# Side-chain swaps in a minibinder for HPr

The target is HPr from Bacillota, a phosphocarrier protein of bacterial sugar uptake. Its site is largely helical, with polar and hydrophobic surfaces and a short stretch of loop.

Target sequence: MIEKTIVIQLASGLHARPASDFVQLANKFKAEIYLQKGEKHVNAKSILSLLALAATKGSSVTLQCNGEDESLAVEMLSEFLNKQEDGERP

Starting binder, 94 residues: SKLSPREDSEFLVKQLAEFAEFVKNNSLEKSKGEARLFLGFLEDMREREGDRRKAELIGEAIKPVRKIIAAEGEKEKAKALAEFKRAAERYRKN

The predicted pose of the binder on its target:
């Protein structure tokens, strides 16, 4: 298992389209993936759970990945959360 | 990149089922709040769906979500939830 704490840089946080993109990216990994914000601990592969986290820009979240591809999952998902602009368009 | 067509279908089936359970088990106000966010997710999924039939089925699920958002009481919520469950089942069966 790997844990990494990230301060969300996404302009809209984990809402709307960025949340959908994050959940779909998370679902590409075999690892179990969770996000924690304060006392809330949610499955990152569930859009319903992720939206309930209500993580905004500047929120400190802990990404927890446990499985055979945990290292790649941590790398790609933390890079996603460190983006300063919503989405990935130029 | 993207999930395979089967994985995309399984992903959405799970999300639809979890939303139905949330609405069933929560207050009208919490259900409406989550429904507004879930609506955005479904609209994004429909917009990106390449299969016309699957896009139509997602559209059928969007309608009862809007009805949940507009519900003024538990009776209206329960009716819209039943409609949503039928739409979710149609999506699951393709």
């Amino acid at each position: 298992m790997i844990e990494k704490t990230i301060v969300i840089q996404l302009a809209s946080g984990l809402h709307a389209r960025p949340a959908s993109d994050f959940v779909q990216l998370a679902n590409k990994f075999k690892a179990e993936i969770y996000l924690q914000k304060g006392e809330k601990h949610v499955n990152a592969k569930s859009i319903l759970s992720l939206l309930a986290l209500a993580a905004t820009k500047g929120s400190s979240v802990t990404l927890q990945c446990n499985g055979e591809d945990e290292s790649l999952a941590v790398e790609m998902l933390s890079e996603f959360l460190n983006k300063q602009e919503d989405g990935e368009r130029p | 990149s993207k999930l395979s067509p089967r994985e995309d279908s399984e992903f959405l089936v799970k999300q639809l089922a979890e939303f139905a359970e949330f609405v069933k088990n929560n207050s009208l106000e919490k259900s409406k709040g989550e429904a507004r966010l879930f609506l955005g997710f479904l609209e994004d999924m429909r917009e990106r769906e390449g299969d016309r039939r699957k896009a139509e089925l997602i559209g059928e699920a969007i309608k009862p979500v809007r009805k949940i958002i507009a519900a003024e009481g538990e009776k209206e919520k329960a009716k819209a939830l039943a409609e949503f469950k039928r739409a979710a089942e149609r999506y699951r069966k393709n």

All structures and outcomes here are computed predictions, not laboratory measurements. Each mutant is made from, and compared with, the best design so far, called the incumbent. Residues belong to the binder unless marked as the target's or HPr's.

## E34Y and R48S

Problem: How do these two swaps in helix 2 fare?

Solution: The mutant scores far below the starting design. Originally, E34 rests against target L48, while R48 hydrogen-bonds to target S20 and salt-bridges target D21. Losing those bonds may hurt, but the mutant cannot be placed reliably enough to tell.

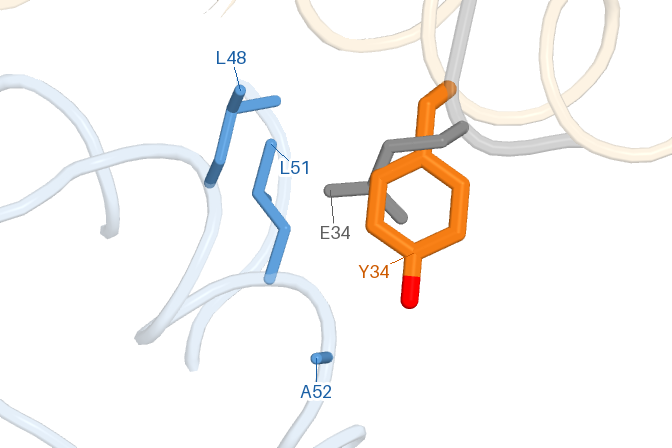
E34Y near target L48, L51 and A52, with the old side chain gray, the new one orange and target residues blue. Only one of the repeated predictions is pictured each time, with dashes for its possible hydrogen bonds; the text follows the consensus of the predictions, so the two can differ.

## K2E and F11L

Problem: What follows a charge reversal in the opening loop and a smaller side chain in helix 1?

Solution: The pair scores below the incumbent. F11 covers target V23, Q24 and N27, whereas leucine reaches only the last. Position 2 merely grazes HPr either way, so lost packing is the likelier cause.

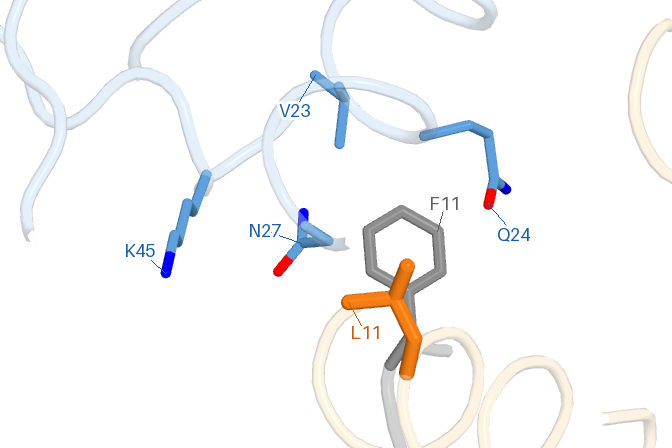
F11L beside target V23, Q24, N27 and K45.

## K2Y

Problem: What about tyrosine at position 2?

Solution: It scores above the incumbent and is kept. Lysine only brushes target K28, but the ring lies against target D21, Q24 and L25, plausibly extending the buried surface.

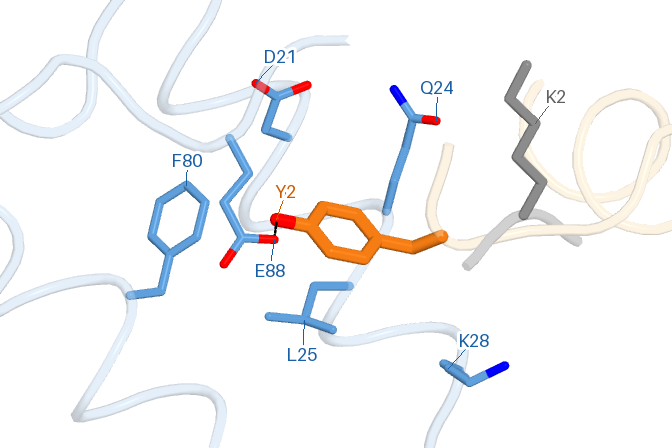
K2Y with target D21, Q24, L25 and K28.

## L3F, D8R and E34M

Problem: How do swaps across the opening loop and first two helices combine?

Solution: Scoring above the incumbent, all three carry forward. Position 3 keeps its partners, R8 makes no lasting contact, and E7 gains a salt bridge to target K28. Methionine may suit hydrophobic target L48 better than glutamate does, though no swap is isolated.

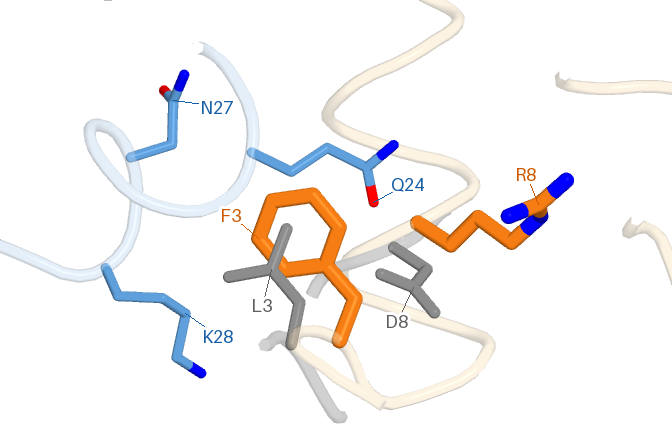
L3F and D8R near target Q24, N27 and K28.

## Q15D and L37N

Problem: What do short polar side chains do in helices 1 and 2?

Solution: They score below the incumbent. D15 loses glutamine's hydrogen bond to the backbone of target I47, N37 only skims target L51 where leucine sat against it, and the binder shifts. Either loss could matter.

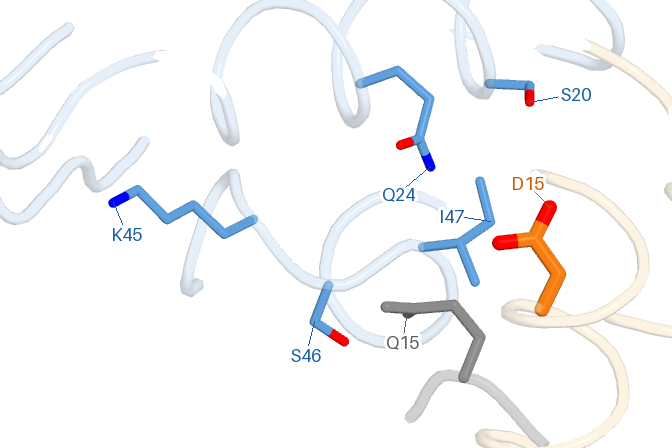
Q15D near target K45, S46 and I47.

## F22K and G50E

Problem: What comes of adding charges to helix 1 and a loop?

Solution: This mutant scores above the incumbent and replaces it. K22 retains contact with target L48 and adds a hydrogen bond to target S49. E50 has no stable partner on HPr, yet could contribute indirectly.

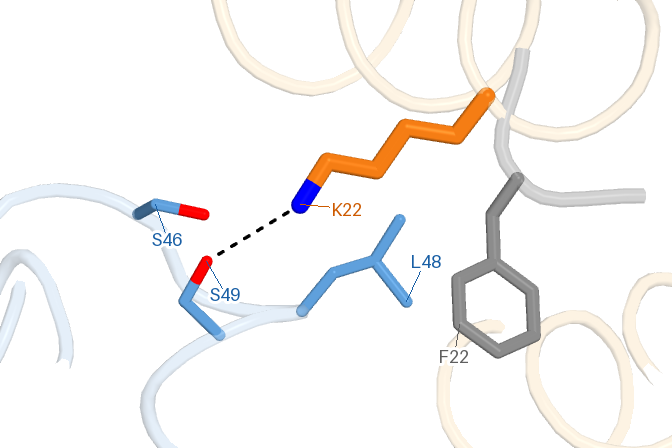
F22K beside target S46, L48 and S49.

## E18Q

Problem: How does an amide compare with an acid in helix 1?

Solution: Glutamine scores below the incumbent. Both hydrogen-bond to target S46, but K22's bond to target S49 disappears. The negative charge may make a better acceptor or help position the lysine.

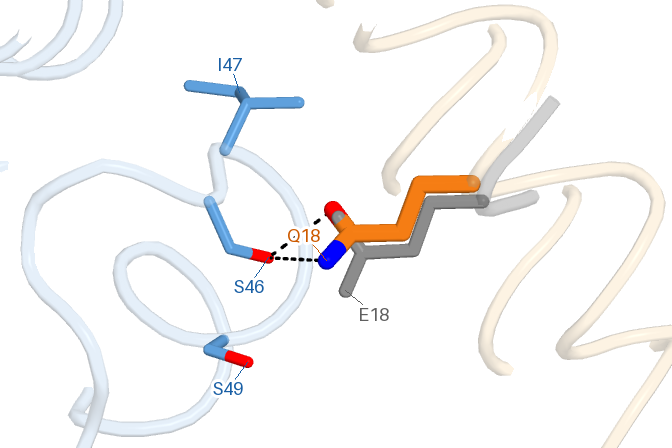
E18Q with target S46, I47 and S49.

## Q15W and M34T

Problem: What if position 15 grows while position 34 shrinks?

Solution: The result scores far below the incumbent. Tryptophan reaches target V23 and Q24 but forfeits backbone hydrogen bonds to target K45 and I47. T34 still meets target L48. The binder shifts, perhaps to accommodate the bulky ring.

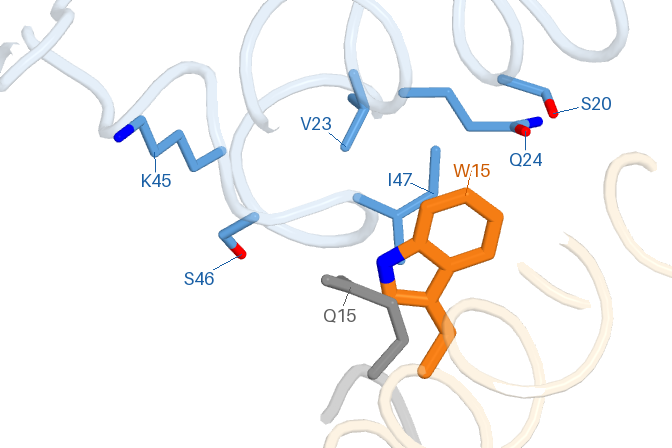
Q15W among target V23, Q24, K45 and I47.

## F3L and F11V

Problem: What happens when two phenylalanines become aliphatic?

Solution: The mutant scores about level with the incumbent, which stays. L3 preserves contact with target Q24 and K28, while V11 loses target V23 and Q24. The contacts do not explain why this costs nothing overall.

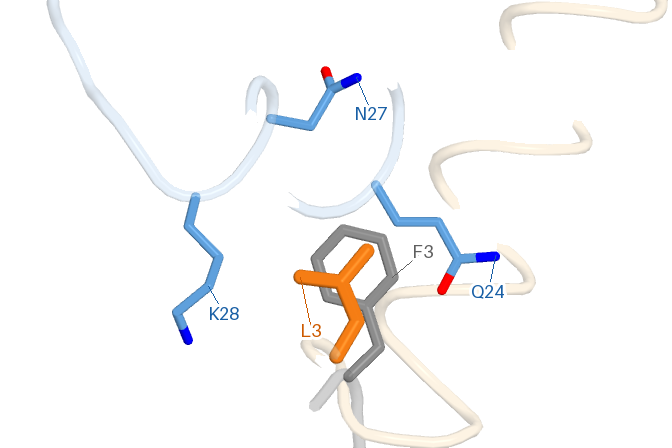
F3L near target Q24, N27 and K28.

## D44S

Problem: How does serine fare at position 44 in helix 2?

Solution: It scores below the incumbent. Aspartate's salt bridge to target R17 vanishes, as does E47's, and serine finds no lasting partner. Charge pairing here appears valuable.

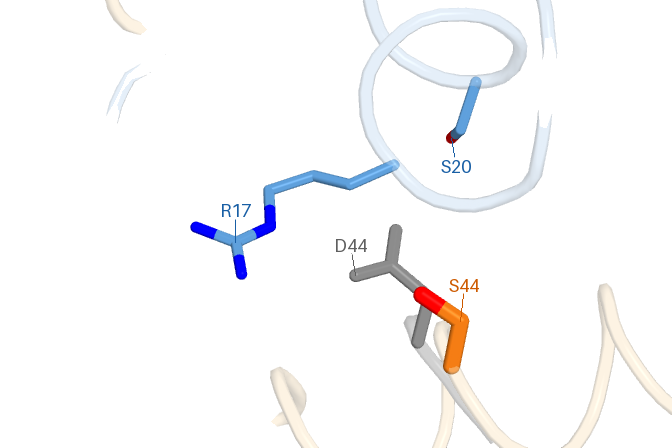
D44S beside target R17 and S20.

## F19L and D44Y

Problem: What if helix 1 loses a ring and helix 2 gains one?

Solution: Together they score below the incumbent. L19 settles against target L48 and Y44 hydrogen-bonds to target D21, but the salt bridge to target R17 goes, along with hydrogen bonds from K22 and R48. Those losses seem to outweigh the gains.

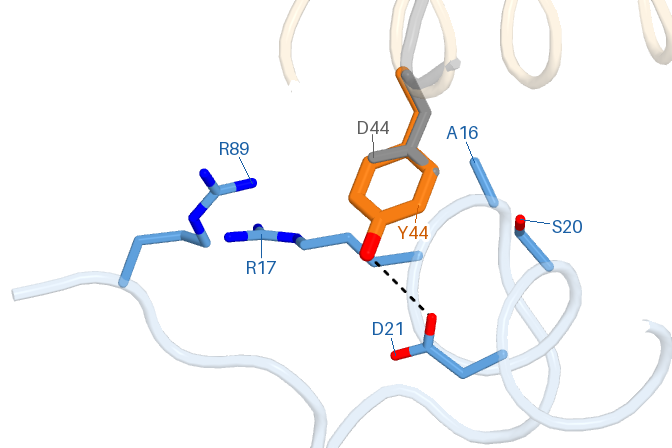
D44Y with target R17, S20 and D21.

## S4N, S31A and K75E

Problem: What do swaps in the opening loop, helix 2 and helix 4 do?

Solution: They score roughly even with the incumbent and are dropped. None of these positions holds a contact with HPr, before or after, which probably explains the tie.

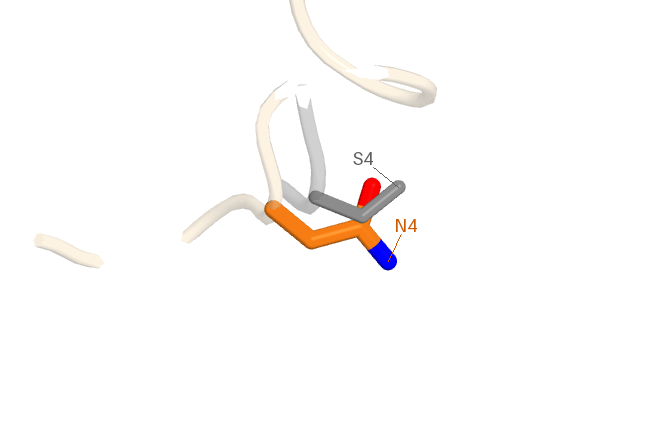
S4N, with no target residue close enough to draw.

## F3L and K22F

Problem: What follows from restoring two starting residues?

Solution: The mutant scores above the incumbent and takes over. L3 adds contact with target N27, and D44 replaces R48 in bonding to target S20. F22 gives up the bond to target S49, so that bond looks dispensable. A benefit from L3 could also have masked a cost of F11V earlier, though neither is tested alone.

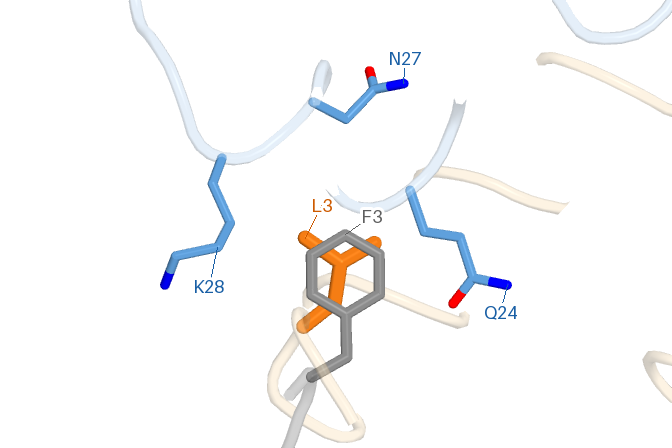
F3L beside target Q24, N27 and K28.

## Y2D

Problem: How does aspartate do at position 2?

Solution: It scores below the incumbent. The backbone hydrogen bond to target K28 survives, but the ring's contacts with target D21 and L25 do not. Repulsion from target D21 may add to the cost.

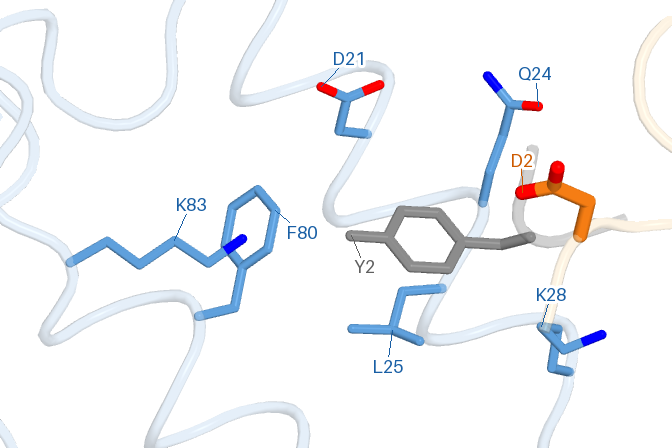
Y2D near target D21, L25 and K28.

## Q15R and L37K

Problem: What about long, positive side chains at these helical positions?

Solution: This pair scores far below the incumbent. K37 stays against target L51 and even bonds to its backbone, whereas R15 loses the backbone bond to target I47. That loss is a likely cause, although placing charge by hydrophobic residues could also hurt.

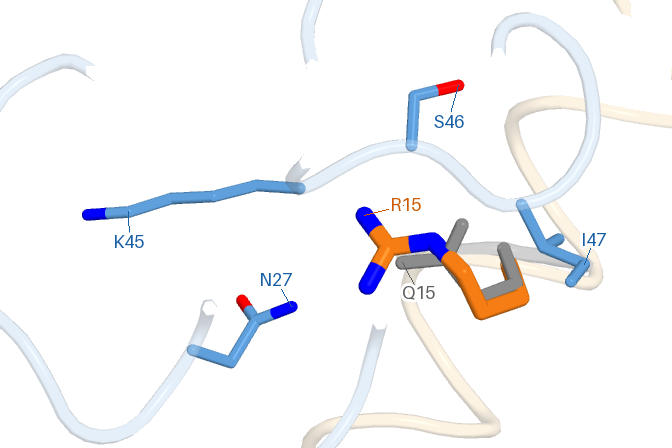
Q15R with target N27, K45, S46 and I47.

## S4N, F11V and R90K

Problem: How does valine at position 11 fare alongside conservative swaps in the opening loop and helix 4?

Solution: The combination scores below the incumbent. Positions 4 and 90 make no steady contact, so suspicion falls on V11, which again loses target V23 and Q24.

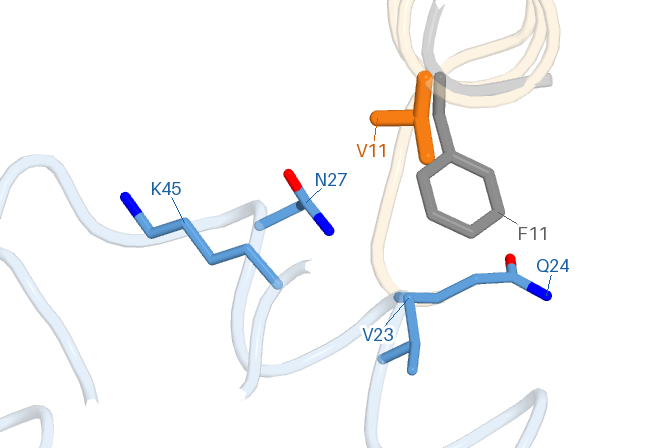
F11V beside target V23, Q24 and N27.

## Y2W, E18D and D44F

Problem: What do a larger ring, a shorter acid and a new aromatic do together?

Solution: They score far below the incumbent. W2 loses target D21 and L25, D18 loses the hydrogen bond to target S46, and F44 cannot salt-bridge target R17. Their shares cannot be separated.

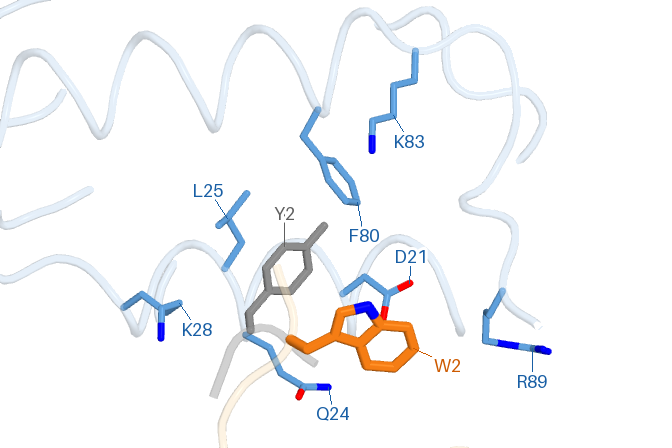
Y2W near target D21, L25 and K28.

## The final design

The best design is the mutant from F3L and K22F. It carries K2Y, D8R, E34M and G50E relative to the start, scores far above it, and has a confidently predicted interface.

Final sequence: SYLSPRERSEFLVKQLAEFAEFVKNNSLEKSKGMARLFLGFLEDMREREEDRRKAELIGEAIKPVRKIIAAEGEKEKAKALAEFKRAAERYRKN

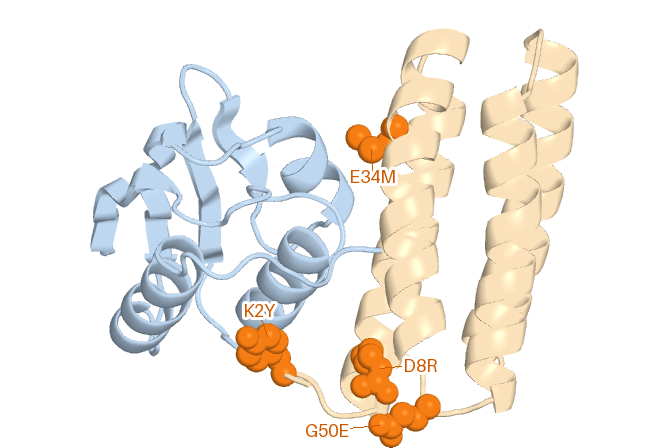
The final complex, with the target pale blue, the binder pale orange and side chains that differ from the start as orange spheres.

## What HPr wants from a binder

Along the target helix from D21 to K28, the predictions favor broad packing: tyrosine at binder position 2, phenylalanine at 11 and probably leucine at 3. Over target I47, L48 and L51, they favor a hydrophobic face, supplied here by binder F19, M34, L37, F38 and F41, the last two never varied.

The favored polar contacts are specific: glutamine at 15 for the backbone of target I47, glutamate at 18 for target S46, aspartate at 44 for target R17 and, less certainly, arginine at 48 for target D21. For predicted binding, avoid neutralizing either acid, shrinking the rings at 2 and 11, or replacing Q15, although its replacements were only tried alongside other swaps.